# Nanobody variants against ribonuclease P protein component 4

The target is ribonuclease P protein component 4: MKLKKKFLEKSKKVAEERINILMNLAEKESNSGKTERSKNYVLLGKKIAMRMRMPYPKEWKRRICKNCGSFLIYGKNARVRTKAKNYPHVVITCLECNSITRIPIKTAKK

The starting nanobody, numbered sequentially along the chain, is: EVQLVESGGGLVQPGGSLRLSCAASGFGIVFNNMSWVRQAPGKGLEWIGRIDLDGNLKYNPSLKSLVTISRDNSKNTLYLQMNSLRAEDTATYYCARNDRDYSDSIEDLDIWGQGTTVTVSS

The predicted pose of the binder on its target:
């Protein structure tokens, strides 16, 4: 197996693990109402992804307000709705800044 | 409301200097990759440079000697310092937010200000 490919995959795995730790801390602080501390953890996670030139991990991407950096606690500082117009999608509203994000649930288009 | 408002444009003599400001509201500039772009009359968009989440700067090589990008996170404001201006620097100057934290592409700019006009004339 090529050593360079294994090293790159390991580095991205380490980056994802660091992001996971930061996001769990951000969630904890957000639940405790410590909004500024929570946002700082989110910022650190975003910097790791930027430095590694990788997209943010999908499991966390929708739990972060892109506009204000809040860690979203659904039902507390964020509202999540499912809509079924022409296509099913999720509407996430950040109650900290009132921004809205729409996410297709099932996308088969190319 | 997410908004970017540029200011500081105007008439300046050749060889002069000017500092543009870009005030952000509705989001924190510290959470975002931020860029300056300009458009000369009758021309296309020209990327000037950006400041990333770490505060690291990248400039268009052809403009690097003319410009300095900075920010003041406490005022949520981005700045563009321009020096030794020439007539070809006459343009509308925009600040913009990058949609992706790791991209330097003008095509990934999702929020734009209205622009501020700089005229360099004798």
């Amino acid at each position: 197996m090529k050593l360079k490919k294994k090293f790159l995959e390991k580095s991205k795995k380490v980056a994802e693990e660091r992001i996971n730790i930061l996001m769990n801390l951000a969630e904890k602080e957000s639940n405790s109402g410590k909004t500024e501390r929570s946002k700082n953890y989110v910022l650190l996670g975003k910097k790791i992804a930027m430095r590694m030139r990788m997209p943010y991990p999908k499991e966390w991407k929708r739990r972060i307000c892109k506009n204000c950096g809040s860690f979203l606690i659904y039902g507390k500082n964020a509202r999540v709705r499912t809509k079924a117009k022409n296509y099913p999608h999720v509407v996430i509203t950040c109650l900290e800044c009132n921004s809205i994000t729409r996410i297709p649930i099932k996308t088969a288009k190319k | 409301e997410v908004q970017l408002v540029e200011s500081g444009g105007g008439l300046v003599q050749p060889g002069g200097s000017l500092r543009l400001s870009c005030a952000a509201s509705g989001f924190g500039i510290v959470f975002n990759n931020m860029s300056w772009v300009r458009q000369a009359p009758g021309k296309g968009l020209e990327w000037i440079g950006r400041i990333d989440l770490d505060g690291n700067l990248k400039y268009n090589p052809s403009l690097k000697s003319l410009v300095t990008i900075s920010r003041d996170n406490s005022k949520n404001t981005l700045y563009l310092q321009m020096n030794s201006l020439r007539a070809e620097d006459t343009a509308t100057y925009y600040c913009a937010r990058n949609d992706r934290d790791y991209s330097d592409s003008i095509e990934d700019l999702d929020i734009w200000g209205q622009g501020t006009t700089v005229t360099v004339s004798s």

Every structure and binding outcome here is a computed prediction, with no experimental measurement behind it.

## CDR2 and the end of CDR1

Step 1 makes the edit D54→Y in the binder's CDR2, and predicted affinity is lower. A small, negatively charged side chain gives way to a large neutral ring. Neither version can be placed reliably on the target, so there are no contacts to explain the difference. The starting sequence remains the template, the design on which the next edit is made.

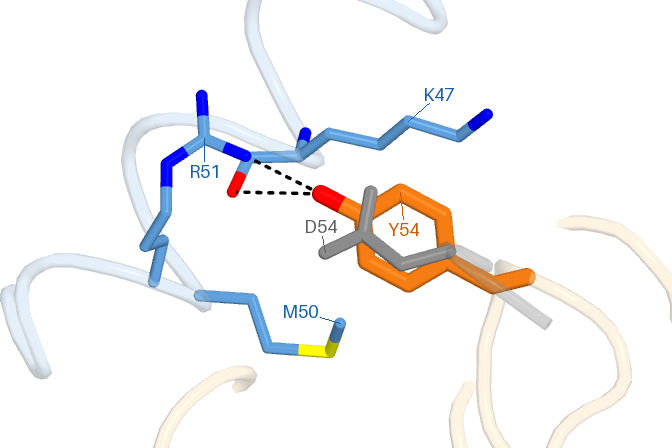
D54→Y, with the old side chain in gray, the new one in orange, and target K47, M50 and R51 in blue. The close-ups each come from a single predicted structure, whose polar contacts are dashed; the text goes by what most predictions agree on, which may be fewer bonds.

Next door, step 2 tries L53→I, which is computed to be unfavorable. Isoleucine is about as large and hydrophobic as leucine but branches closer to the backbone. With the binding mode still uncertain, the cost cannot be traced to a contact, and the template keeps its leucine.

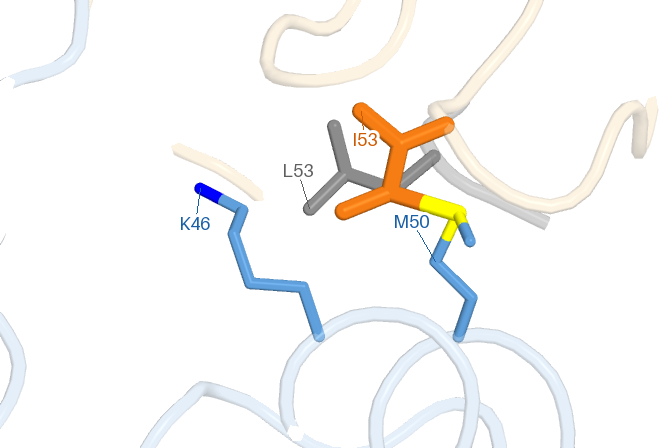
L53→I beside target K46 and M50, with the old binder laid onto the new pose.

In step 3, N33→S in CDR1 is predicted to boost binding. The nanobody now adopts a well-defined position, in which S33 just grazes target M50. So light a touch is unlikely to supply the gain itself; more plausibly, the shorter side chain lets the surrounding loops settle against the target. S33 goes into the template.

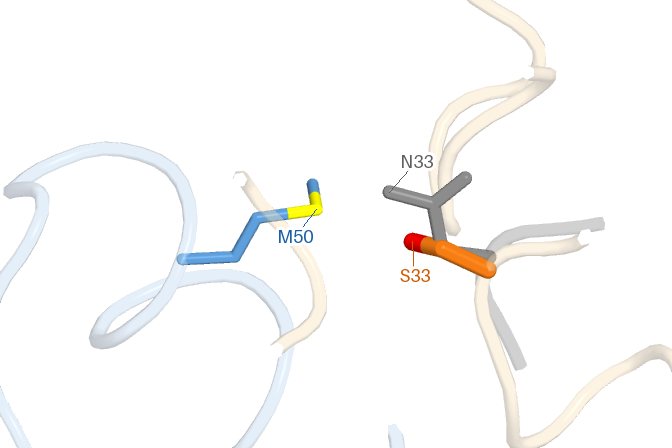
N33→S shown with target M50.

## The CDRs across the target's helix and loops

Step 4 puts D99→W into CDR3, and the modelled interaction gets much weaker. In the template, D99 forms a salt bridge with target K66, and its backbone hydrogen-bonds to the same lysine. Tryptophan removes the charge and adds considerable bulk, either of which could explain why the variant no longer docks convincingly. The aspartate stays.

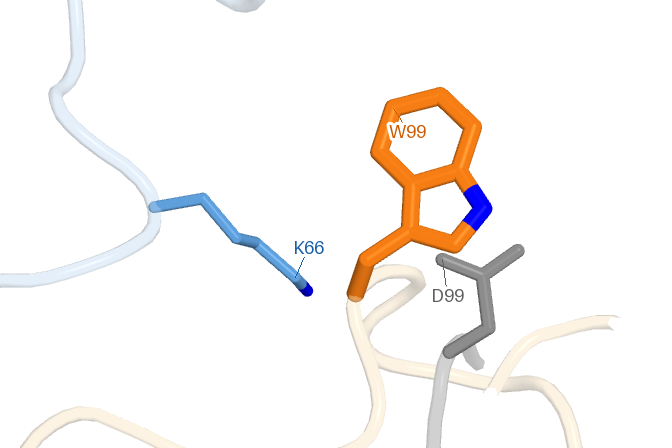
D99→W next to target K66.

Step 5 combines N32→F in CDR1 with S105→D in CDR3, a pair predicted to diminish binding. Beforehand, N32 only brushes target K66 and S105 has no lasting contact with the target; afterwards, the complex is too uncertain to read. Those sparse contacts explain little, and the cost cannot be assigned to one edit. Neither is kept.

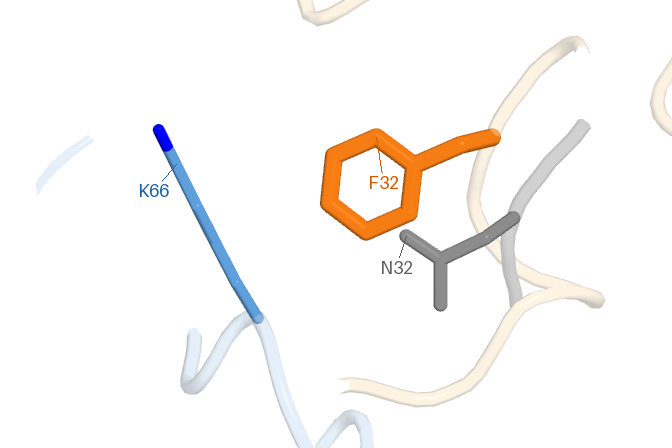
N32→F with target K66 alongside.

The edit in step 6, D54→E, is computed to be strongly unfavorable. Binder D54 lies against M50 on the target's helix and forms a salt bridge with target R51. Glutamate keeps the charge and adds a single methylene, yet the defined binding mode disappears. This suggests that the site depends on where the carboxylate sits, and the template retains the shorter acid.

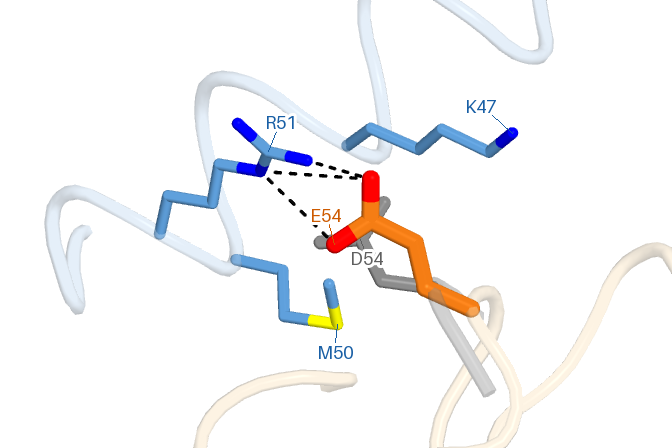
D54→E among target K47, M50 and R51.

Predicted affinity is also far lower in step 7, with F31→A in CDR1. The phenylalanine rests against target K39 and L43 on the helix and C68 and G69 in a loop, while its backbone hydrogen-bonds to target K46. A methyl group cannot span those surfaces, and the alanine variant has no dependable placement. F31 looks like an anchor and is retained.

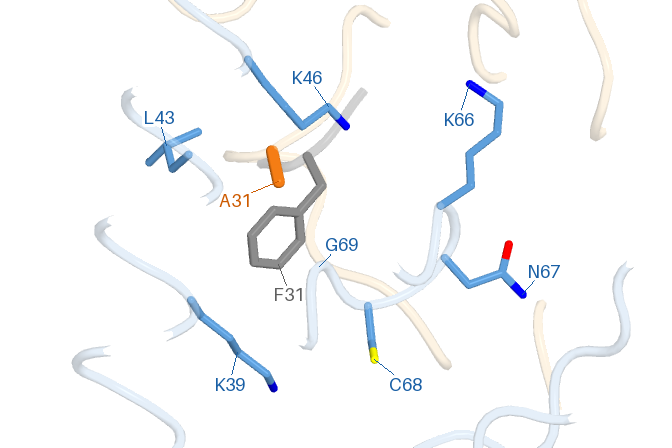
F31→A amid target residues including K39, L43, K46, C68 and G69.

Step 8 pairs L53→K in CDR2 with Y102→E in CDR3 and is predicted to be very harmful. Binder L53 had nestled against target K46, K47 and M50. Binder Y102 had covered target M50 and R53, with a hydrogen bond from its backbone to that arginine. Both edits put charge where a hydrophobic or aromatic side chain met methionine, and the new lysine would also face the target's lysines. Either could account for the loss of a credible complex, and both are dropped.

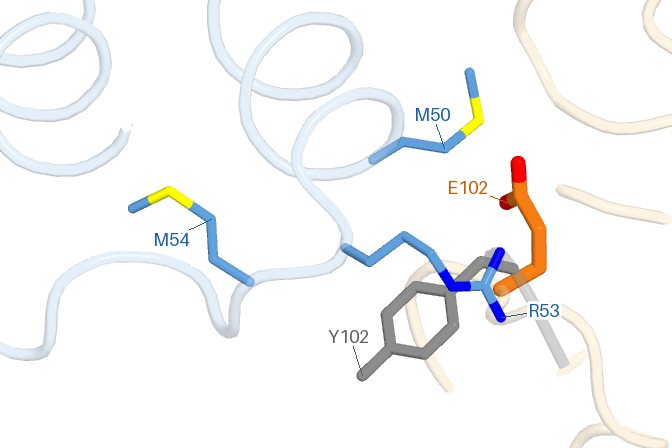
Y102→E near target M50, R53 and M54, with the variant laid onto the earlier design's pose.

With G28→Q in CDR1 and L53→I in CDR2, step 9 leaves the modelled interaction far weaker. The template's G28 makes a main-chain hydrogen bond with the backbone of target N67, and its L53 fits against target K46, K47 and M50. Neither contact can be followed in the variant, whose position is unresolved. Isoleucine was already unfavorable alone in step 2, which makes its shape a suspect, though glutamine may contribute. The template is unchanged.

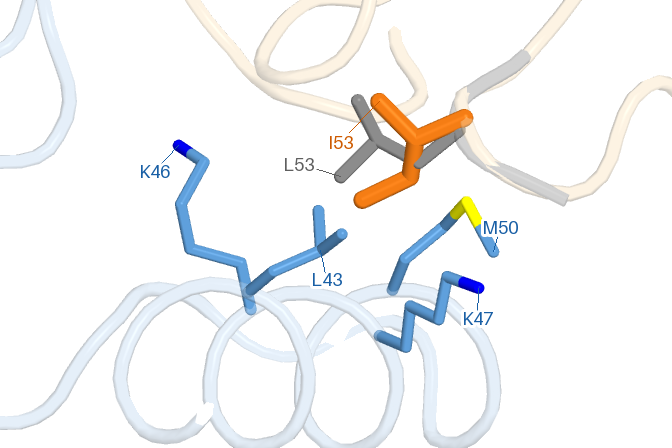
L53→I facing target L43, K46, K47 and M50.

## Around target N67

Step 10 brings together G28→K and the CDR3 edit R97→G, and is predicted to diminish binding sharply. Binder R97 sits close to the like charge of target K66, but it also lies against that lysine and hydrogen-bonds to target N67, the residue whose backbone G28 holds. Glycine removes those side-chain contacts along with any repulsion, and may loosen the base of CDR3. The variant lacks a reliable binding mode, and this step cannot separate the two edits. Both are discarded.

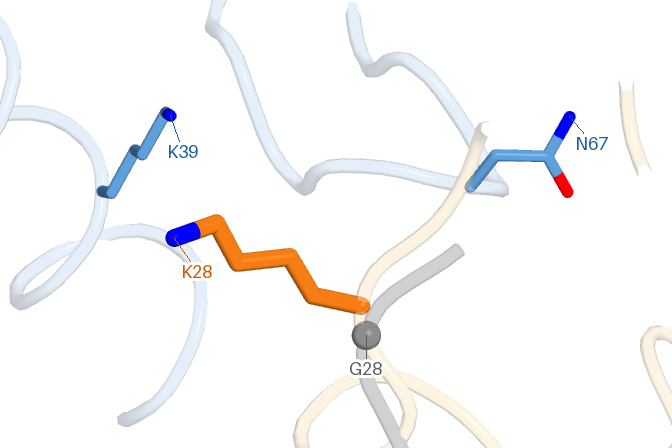
G28→K shown with target K39 and N67.

In step 11, G28→S comes with L57→A in CDR2, and predicted affinity is much higher. Locally, little changes: S28 keeps the backbone hydrogen bond with target N67, and binder position 57 has no persistent target contact with either side chain. Elsewhere, binder V30 now leans on target L43 and binder N32 gains a hydrogen bond to target K66, while binder D99 and D110 lose their salt bridges to that lysine.

Serine is less flexible than glycine and might steady CDR1, or the smaller residue at 57 might let CDR2 adjust. The contacts do not decide between these possibilities, and both edits enter the template.

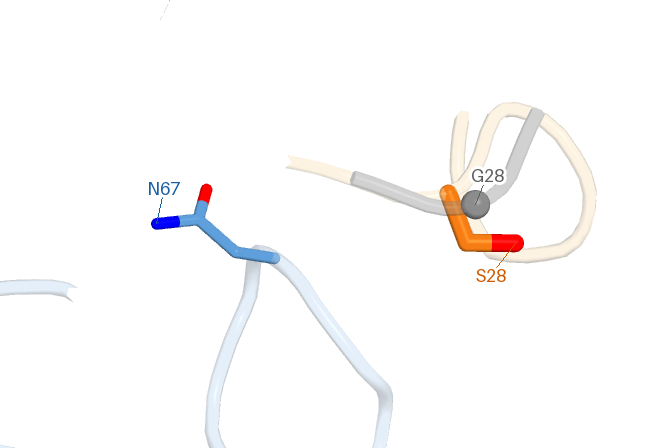
G28→S beside target N67.

## CDR2 against target K47, M50 and R51

Step 12, D52→I, is computed to be highly unfavorable. Binder D52 touches target M50, which might seem a natural partner for isoleucine, but the variant cannot be docked with any certainty. Aspartates often shape turns by hydrogen-bonding to nearby backbone, so one possibility is that D52 helps position the rest of CDR2. It stays in the template.

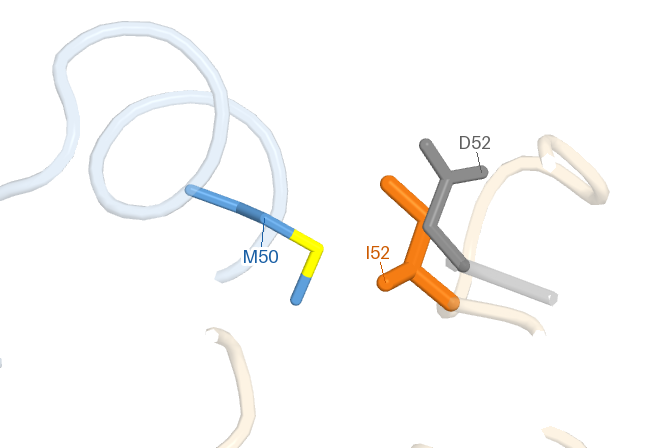
D52→I next to target M50.

Step 13 tries D54→Y on the current template, and the modelled interaction gets much weaker. The aspartate had formed salt bridges with target K47 and R51 and rested on target M50. Tyrosine lies along K47 and R51 and hydrogen-bonds to the K47 backbone, but cannot pair with their charges.

Farther off, binder D99 regains its salt bridge to target K66 and binder Y102 reaches target P55, while the hydrogen bonds from binder N32 to K66 and from the Y102 backbone to target R53 are lost. Together with steps 1 and 6, this argues for a short acid at binder position 54, and the aspartate is kept.

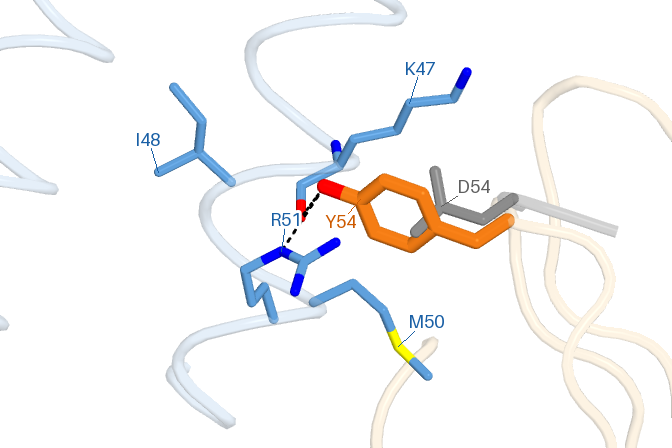
D54→Y among target K47, I48, M50 and R51.

## CDR1 and CDR3 at the target's K66 loop

The edits of step 14, S28→N and R97→Q, are predicted to be very harmful. Both positions keep their hydrogen bonds with target N67, but glutamine gives up the arginine's packing against target K66. The like-charge pairing goes away, and binder D99 and D110 form salt bridges with K66. Against that, binder V30 leaves target L43, binder N32 loses its hydrogen bond to K66, and binder D54 loses its salt bridge to target K47.

Both variants that replace R97 fare badly, hinting that its packing outweighs the repulsion, although each also changes position 28. The template stays as it is.

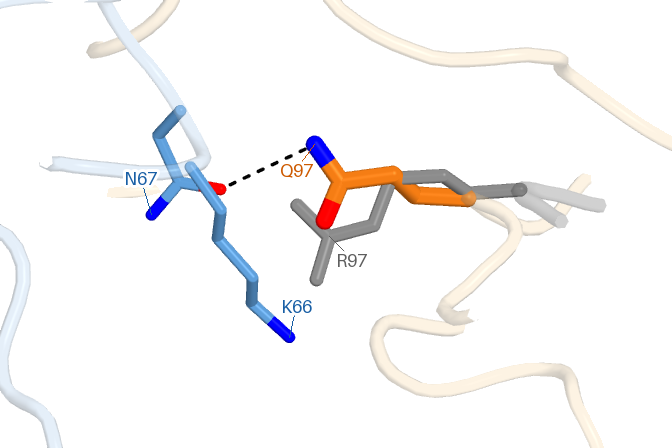
R97→Q with target K66 and N67.

Predicted affinity falls steeply in step 15 with N32→E. The asparagine hydrogen-bonds to target K66, including its backbone, whereas glutamate makes only glancing contact, and binder V30 comes away from target L43. An acid looks attractive beside a lysine, but a carboxylate cannot donate a hydrogen bond to a backbone carbonyl as an amide can. That may be the decisive loss, and the edit is not kept.

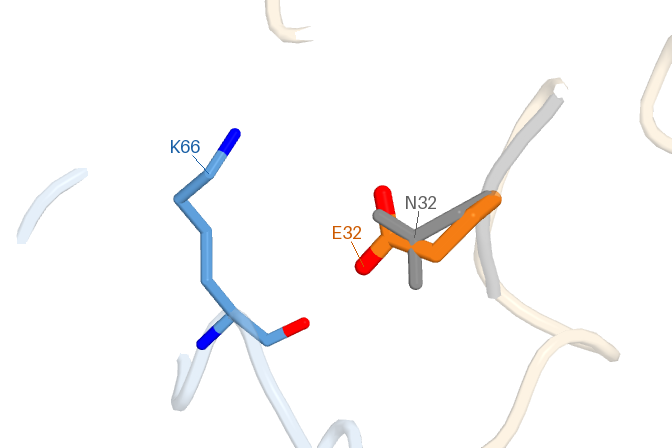
N32→E beside target K66.

Step 16 makes N98→D in CDR3, which is expected to diminish binding greatly. N98 only skims target K66, and D98 makes no sustained contact. Binder D99 and D110 gain salt bridges to K66, but binder N32 loses its hydrogen bond there, and binder D101 loses both its salt bridge with target K46 and its contact with target M50. Another negative charge in an already acidic loop may rearrange CDR3 and draw D101 off the helix. The template keeps N98.

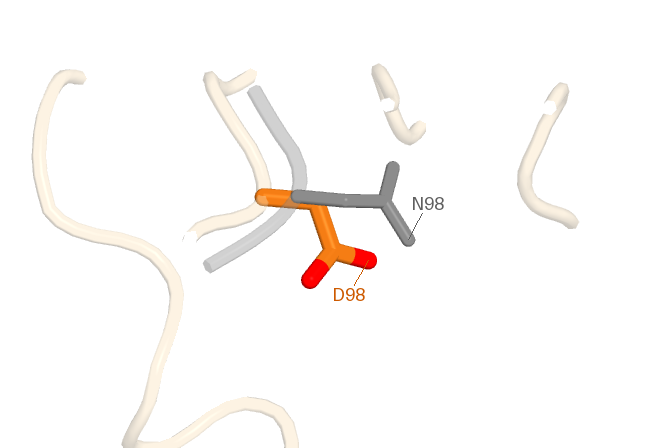
N98→D, with no target residue close enough to be drawn.

In step 17, N32→H is computed to be favorable. Histidine preserves the hydrogen bond to the backbone of target K66 and trades the asparagine's other hydrogen bond for packing against that lysine. Binder D99 and D110 recover their salt bridges with K66, while binder V30 loses touch with target L43.

The same salt bridges appeared in unfavorable steps 14 and 16, so they are unlikely to be the whole explanation. More plausibly, histidine suits the site because its ring can both pack and donate a hydrogen bond, a combination that phenylalanine and glutamate lack. H32 joins the template.

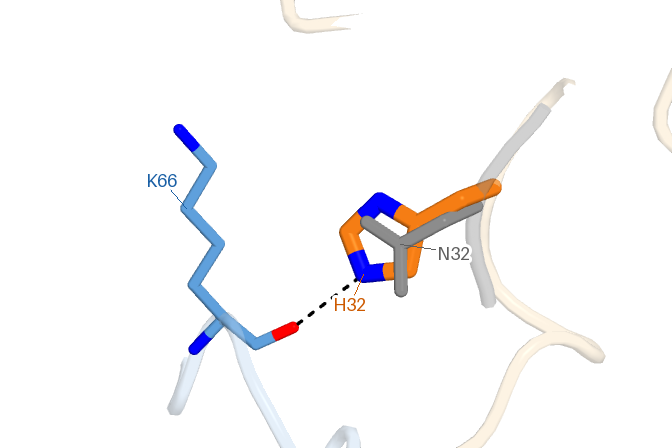
N32→H next to target K66.

Step 18 combines S28→K with E107→D in CDR3, and predicted affinity is essentially unchanged. K28 maintains the backbone hydrogen bond with target N67, neither acid at 107 holds a target contact, and binder V30 returns to target L43. A main-chain contact can plausibly tolerate different side chains, which also points toward R97→G as the likelier cause of the loss in step 10. With no predicted gain, the pair is not carried forward.

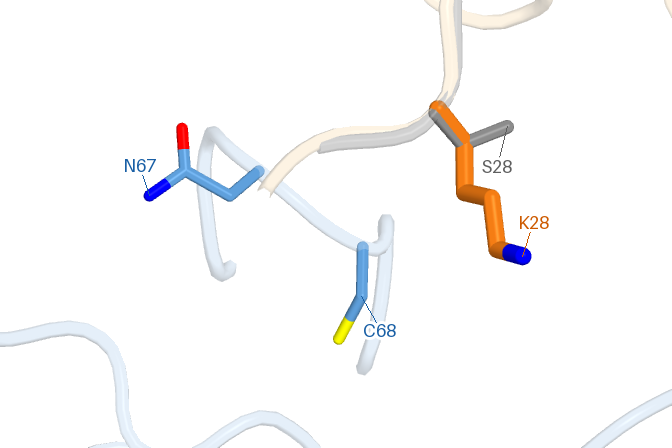
S28→K shown with target N67 and C68.

## The whole interface

The best design is the template from step 17, which carries G28→S, N32→H, N33→S and L57→A and is predicted to bind far more strongly than the start.

Its sequence is: EVQLVESGGGLVQPGGSLRLSCAASGFSIVFHSMSWVRQAPGKGLEWIGRIDLDGNAKYNPSLKSLVTISRDNSKNTLYLQMNSLRAEDTATYYCARNDRDYSDSIEDLDIWGQGTTVTVSS

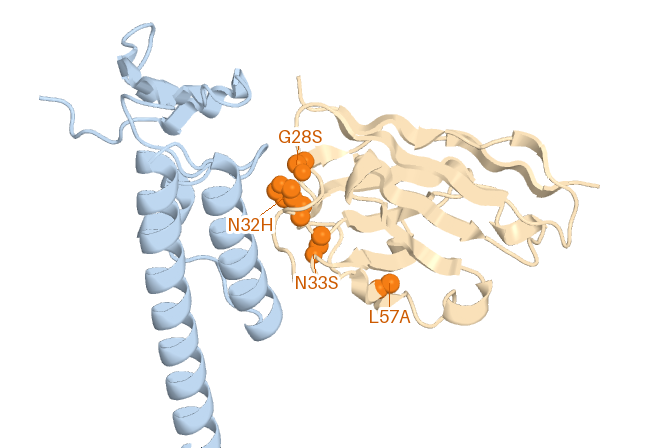
The final complex, with the target in pale blue, the binder in pale orange, and the side chains that differ from the start as orange spheres.

The predictions favor a binder that combines hydrophobic packing with precisely placed acids on this positively charged surface. Binder position 31 wants a large hydrophobic side chain, here phenylalanine, to span target K39, V42, L43 and K46 on the helix and C68 and G69 in the loop. Around target M50, they favor aspartate at binder position 52, leucine at 53, and an aspartate at 54 that pairs with target K47 and R51. Binder D101 adds a salt bridge to target K46, and the aromatic Y102 lies against target R53 and M54.

At the target's K66 and N67 loop, the preferred arrangement has histidine at binder position 32, arginine at 97 and neutral asparagine at 98, with D99 and D110 meeting the lysine's charge. Binder F27 and the backbone of residue 28 hold N67. Serine is favored over asparagine at 33, while S28 and A57 are supported only as a pair.

The predictions argue against shrinking F31, changing the branching of L53, lengthening D54, or replacing the binder's acids at 52, 54 and 99 with bulky neutral residues. They also caution against adding acid simply because the target is basic: at binder positions 32 and 98, both near a target lysine, it is computed to be strongly unfavorable.